Nanobody design against an AMP-binding enzyme C-terminal domain

The site posed a problem of mixed chemistry: nonpolar side chains lay among acidic and basic ones across strands, loops and helices, so a binder had to cover greasy surface without leaving buried charges unpaired. The target was an AMP-binding enzyme C-terminal domain-containing protein from Actinomycetes. All structures and binding effects here were computed, and none was measured.

Target sequence: MGRAGDRIGGAFMIPVNDVESELLRHPGVQDVALVGYPDGQGGELACAVVVPAGAHQVTLEELREYLGGLGMTYWYMPTRLVCVDALPRNGMGKVRKVSLRRWLKGEVSFDDALTDV

Starting nanobody: QVQLVETGGGLVQTGGSLRLSCKASGRTLSDLDTGWFRQAPGKERDFVAKISKYPGRTTYADSVKGRFTISRDNASNMVYLLMNNLKPEDTAVYYCAASRIYDEYGTPPSEFQYWGQGTQVTVSS

Folding the sequences together gives this model.
């Protein structure tokens, strides 16, 4: 029986850049952003928003096994996977994570999240 | 550009069956997640079923599990919804929808970019 109550806070508690960097080395991942989403109990979990490389669709289990094989502790790993055609980026090439979070909450469509609104 | 056209709706008795078809043009459905939504008068569009572009991956709303089956025929670029044991509560306009996005978590309409015009299914008592 796992602990009830609080979980590790999403992107702030998880070493987001390290997790993203390891995921980017996976041959099935062309691009990735790690964003937080609510766990339903007051905490936050990590969602991997991935642009797949090629025709093979990576799975959440595959990515978690990959990270585990690299020694990553399980509570840093993403608990949700969403695969998309492209990530929303600003003119400097930085992922617009606020747009992704709004999309994941159902507040905007994905196409709207890809544009500067 | 993707166009989706639904056929196979109609009037059916409680306990009966219908098969809905969705024909796509402009893009192959094997490259998209394809699903069915339904909307009763005065209600929101509700998720019914989804078939992933990846083999063996289907998702169903709890209210239709065991009664409805979604399938895809890549050769004809068609997706089907076989609806068995229909109930009056299944009465709605059924929409075919397709998405460039794969998401195991939830199936909100906002994740789907392409929509058909809908086909009416009416289940009489």
């Amino acid at each position: 029986m796992g602990r009830a109550g609080d979980r590790i806070g999403g992107a702030f508690m998880i070493p987001v850049n390290d997790v993203e960097s390891e995921l980017l080395r996976h041959p099935g991942v062309q691009d990735v952003a790690l964003v937080g989403y609510p766990d339903g109990q007051g905490g936050e979990l990590a969602c991997a928003v991935v642009v797949p490389a090629g025709a093979h669709q990576v799975t959440l289990e595959e990515l978690r096994e990959y990270l585990g094989g690299l020694g990553m502790t399980y509570w840093y790993m993403p608990t949700r996977l969403v695969c998309v055609d492209a990530l929303p980026r600003n003119g400097m090439g930085k992922v617009r994570k606020v747009s992704l979070r709004r999309w994941l909450k159902g507040e905007v469509s994905f196409d709207d999240a890809l544009t500067d609104v | 550009q993707v166009q989706l056209v639904e056929t196979g709706g109609g009037l059916v008795q409680t306990g009966g069956s219908l098969r809905l078809s969705c024909k796509a043009s402009g893009r192959t459905l094997s490259d998209l997640d394809t699903g069915w939504f339904r909307q009763a008068p005065g209600k929101e569009r509700d998720f019914v079923a989804k078939i992933s572009k990846y083999p063996g991956r289907t998702t169903y709303a709890d209210s239709v599990k065991g009664r409805f089956t979604i399938s895809r025929d890549n050769a004809s670029n068609m997706v089907y919804l076989l609806m068995n044991n229909l109930k009056p509560e299944d009465t709605a306009v059924y929409y075919c929808a397709a998405s460039r996005i794969y998401d195991e978590y939830g199936t909100p309409p906002s994740e789907f970019q392409y929509w058909g015009q809908g086909t009416q299914v009416t289940v009489s008592s």

Residues were numbered sequentially along each chain, not by an antibody scheme.

Candidate 1 carried Asp103Trp + Ser110Gln in CDR3. Binder Asp103 had formed a salt bridge with target Arg80 and rested against Val82, while binder Ser110 had grazed the target around Ser109. The pair was predicted to weaken binding. No reliable pose emerged; losing the salt bridge was a plausible cause, though neither replacement was tested alone.

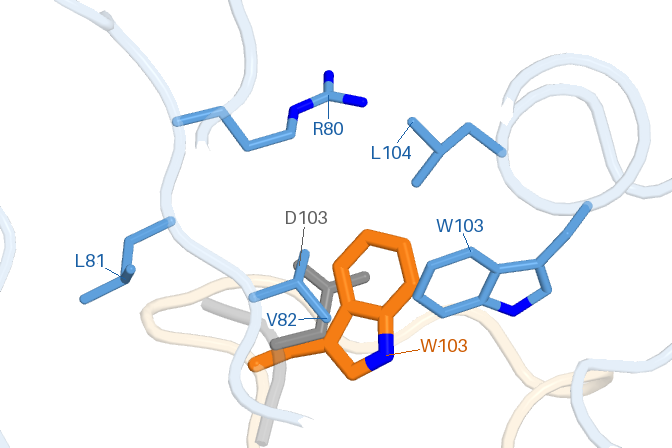
Binder Asp103Trp near target Arg80 and Val82, with the old side chain gray, the new one orange and target residues blue. In every panel, a dashed line is a polar contact in that particular model; a bond that most other predictions lack is treated as absent in the text.

Candidate 2 combined Tyr54Phe + Asp103Arg + Ser110Thr, changing the same two positions and CDR2 Tyr54, which had lain against target Gln57. Binding was expected to weaken. The binder could not be placed with confidence, perhaps because a positive side chain replaced the acid facing target Arg80.

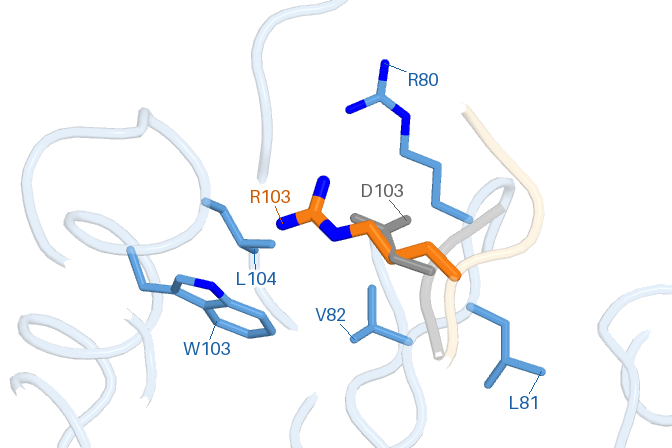
Binder Asp103Arg near target Arg80 and Val82.

Candidate 3 carried only Tyr54Leu, at the contact with target Gln57. Against the running best, the predicted advantage went to the variant, which was carried forward. Leucine kept the same partner. A smaller nonpolar side chain may have fitted more easily, but the contacts did not explain the gain.

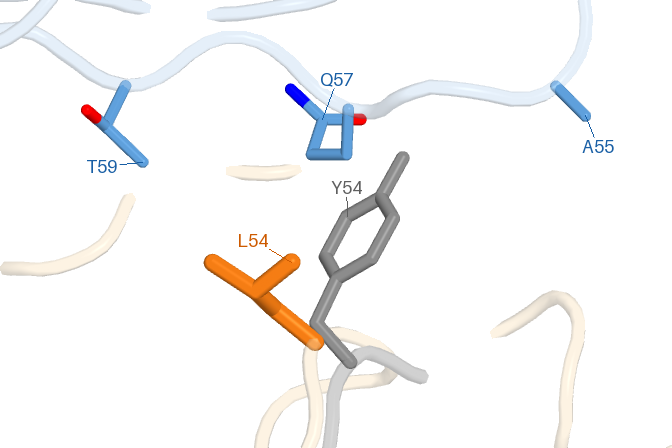
Binder Tyr54Leu near target Gln57 and Thr59.

Candidate 4 introduced Tyr102Leu + Asp103Val. Binder Tyr102 had touched target Gln57 and Cys83, sharing a backbone hydrogen bond with the latter, and binder Asp103 had paired with target Arg80. Modelled binding fell sharply, and no dependable pose remained. Valine could not form the salt bridge, and losing the neighboring ring may have unsettled the backbone pairing.

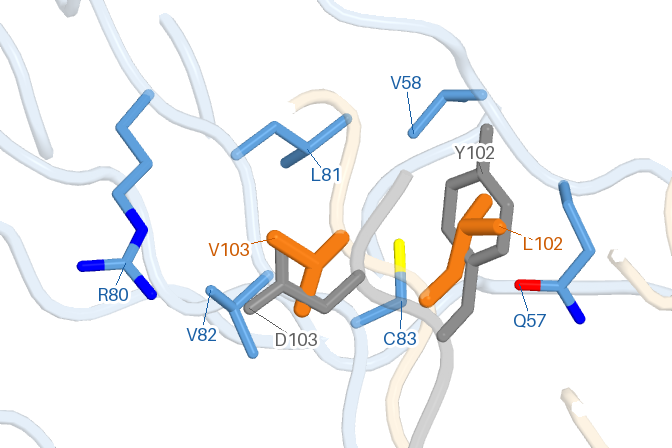
Binder Tyr102Leu + Asp103Val near target Gln57, Arg80 and Cys83.

Candidate 5 carried Asp31Ile + Leu54Tyr. In the binder, CDR1 Asp31 had made no lasting contact, and Leu54 had met target Gln57. The pair was expected to weaken binding. Isoleucine found no partner and tyrosine still met Gln57, a result consistent with the earlier preference for leucine.

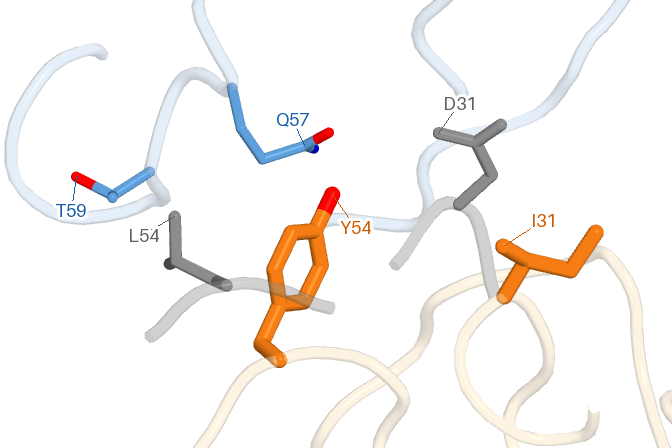
Binder Asp31Ile + Leu54Tyr, with target Gln57 and Thr59.

Candidate 6 made Pro108Ala + Ser110His, at CDR3 positions that had no steady target contact in the running best. The prediction favored the variant, and both replacements were kept. Binder His110 hydrogen-bonded to the backbone of target Trp103 and nestled against that residue and Gly106. This new foothold probably helped, although an indirect effect of the noncontacting alanine remained possible.

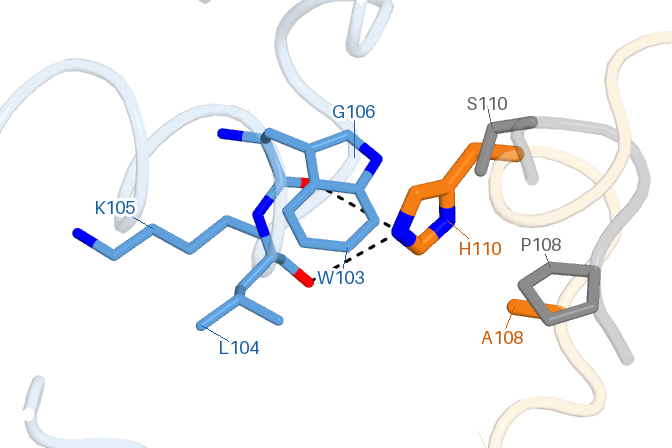
Binder Pro108Ala + Ser110His, with target Trp103 and Gly106.

Candidate 7 combined Leu54Tyr + Pro55Gly + His110Ser. The leucine had touched target Gln57, the proline nothing consistently, and the histidine target Trp103 and Gly106. The set was predicted to weaken binding greatly. Tyrosine still met Gln57, but serine only brushed the target, and binder Lys53 lost its hydrogen bond to target Gln57. Both loops thus gave up contacts, and glycine may also have loosened CDR2.

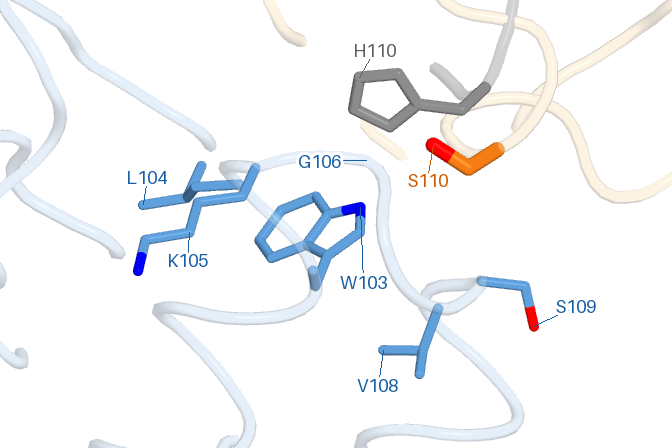
Binder His110Ser near target Trp103, Gly106 and Ser109.

Candidate 8 carried Lys53Leu + Gly106Ser. Binder Lys53 had hydrogen-bonded to target Gln57; binder Gly106 had no regular partner. Weaker binding was expected. Leucine touched Gln57 without the hydrogen bond, serine skimmed target Arg80, and binder His110 no longer lay against target Trp103. The losses apparently outweighed the faint new contact.

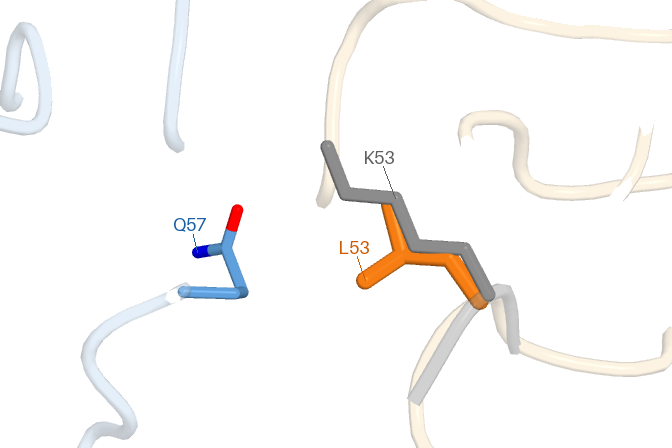
Binder Lys53Leu near target Gln57.

Candidate 9 changed that same noncontacting binder glycine alone, as Gly106Leu. The running best held the computed advantage. Leucine did settle against target Arg80, so added contact was not enough. Lost glycine flexibility or crowding near the salt bridge may have been costly in this version of the loop.

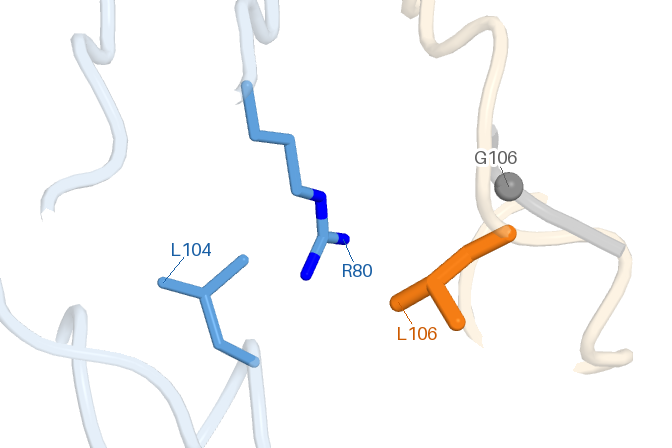
Binder Gly106Leu near target Arg80 and Leu104.

Candidate 10 introduced Lys53Arg + Pro109Ala. The lysine had hydrogen-bonded to target Gln57, and the proline had no stable contact. The pair was predicted to strengthen binding and joined the running best. Arginine only grazed Gln57 and alanine had no partner, but binder Glu111 now leaned on target Trp103. Removing the proline may have let CDR3 resettle, though the two contributions were not separated.

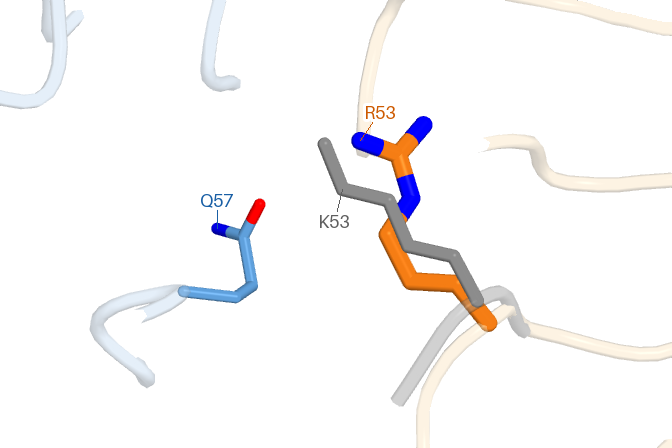
Binder Lys53Arg near target Gln57.

Candidate 11 carried Leu54His + Arg100His. The leucine had contacted target Gln57, and the arginine had formed salt bridges with target Asp85 and Asp111. Binding was expected to suffer. Binder His54 reached target Gln57 and Thr59, while binder His100 scarcely met target Cys83 and Asp85. The lost salt bridges probably mattered more than the disappearance of a repulsion between binder Glu104 and target Glu61.

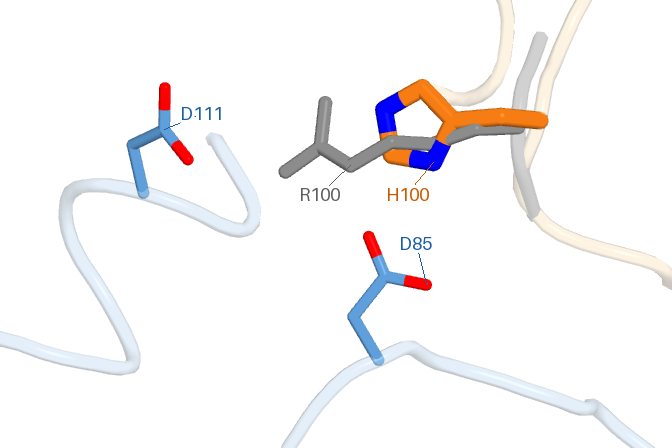
Binder Arg100His near target Asp85 and Asp111.

Candidate 12 made Arg100Gln + Glu111Gln. The arginine had bridged those two target aspartates, and the glutamate had paired with target Arg80 and touched Trp103. The modelled advantage stayed with the running best. Binder Gln100 hydrogen-bonded to target Asp85, binder Gln111 made only glancing contacts, and binder His110 gained a hydrogen bond to the backbone of target Leu104. Hydrogen bonds seemingly could not make up for the charge pairs.

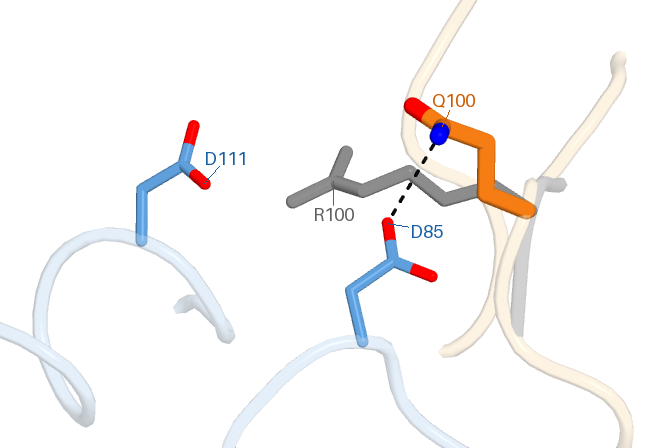
Binder Arg100Gln near target Asp85 and Asp111.

Candidate 13 combined Ser52Leu + Glu104Asp + Gly106Leu. The serine had no steady partner, the glutamate had sat near the like-charged target Glu61, and the glycine had brushed target Arg80. The set was predicted to strengthen binding and was carried forward. None of the new side chains contacted the target consistently. Instead, binder Arg53 hydrogen-bonded to target Gln57, and binder Leu54 and Tyr102 reached target Thr59 and Leu81, respectively. Binder Arg100 released target Asp111, and binder His110 left target Trp103. The shorter acid may have eased repulsion as the interface shifted. Since Gly106Leu alone had fared worse, its effect either depended on context or was outweighed.

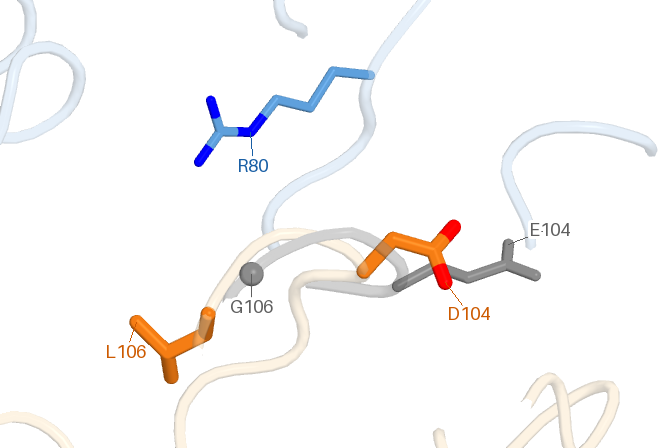
Binder Glu104Asp + Gly106Leu, with target Arg80.

Candidate 14 carried Arg57Asp + Arg100His + Glu111Ile. The arginines had formed salt bridges with target Glu61 and Asp85, respectively, and the glutamate had hydrogen-bonded to target Trp103 and the Phe110 backbone. Binding was expected to be far weaker. No trustworthy pose was found, plausibly because these polar anchors vanished together and an acid replaced the partner of Glu61.

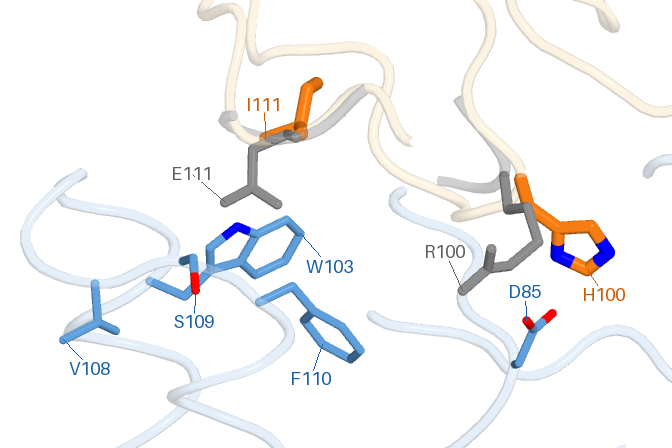
Binder Arg100His + Glu111Ile laid onto the earlier design's pose, with target Asp85, Trp103 and Phe110.

Candidate 15 carried only Ile101Val, where the isoleucine had sat against target Val84, Trp103 and Phe110. The predicted advantage went to the running best by a wide margin. The variant's placement was uncertain. Valine is just one methylene smaller, which suggested that this hydrophobic patch needed close filling.

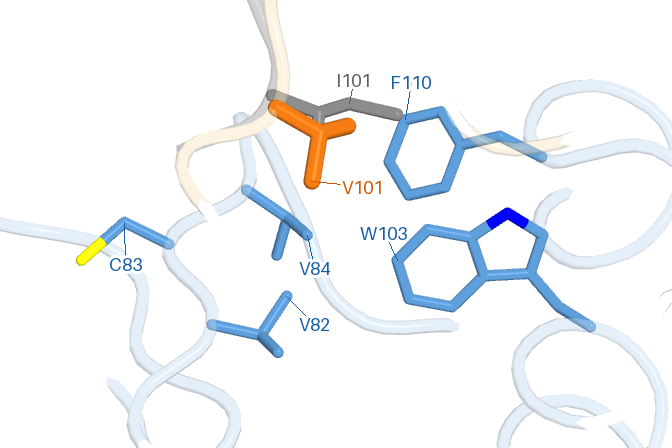
Binder Ile101Val near target Val84, Trp103 and Phe110.

The best design overall was candidate 13, carrying Ser52Leu + Lys53Arg + Tyr54Leu + Glu104Asp + Gly106Leu + Pro108Ala + Pro109Ala + Ser110His. It was predicted to bind far better than the start, with a confidently modelled interface.

Final sequence: QVQLVETGGGLVQTGGSLRLSCKASGRTLSDLDTGWFRQAPGKERDFVAKILRLPGRTTYADSVKGRFTISRDNASNMVYLLMNNLKPEDTAVYYCAASRIYDDYLTAAHEFQYWGQGTQVTVSS

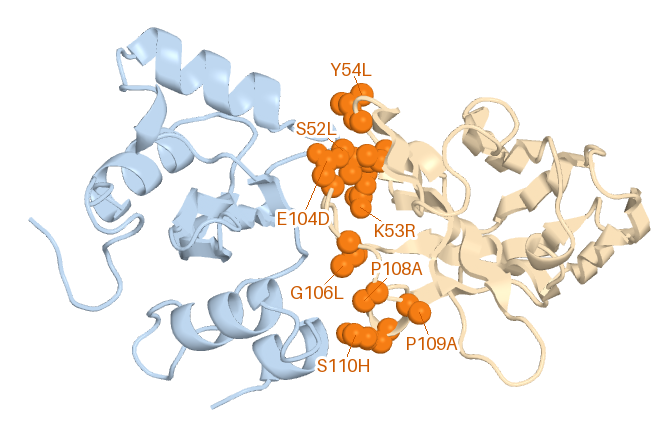
The final complex, with the target pale blue, the binder pale orange and side chains that differ from the start as orange spheres.

The predictions favored an interface centered on CDR3. Binder Ile101 filled the patch of target Val84, Trp103 and Phe110, and aromatic binder Tyr102 paired its backbone with target Cys83. Charged binder residues surrounded this core: Asp103 met target Arg80, which binder Tyr105 also touched, Arg100 met target Asp85, Arg57 met target Glu61, and Glu111 accepted hydrogen bonds from target Trp103 and Phe110. Near target Gln57, the models preferred a long hydrogen-bond donor at binder position 53 and leucine over tyrosine at 54. Alanines at binder 108 and 109, histidine at 110 and a shorter acid at 104 accompanied predicted gains, though only in combinations. The predictions disfavored trimming binder Ile101 to valine, along with every combination that neutralized or reversed a salt-bridging charge.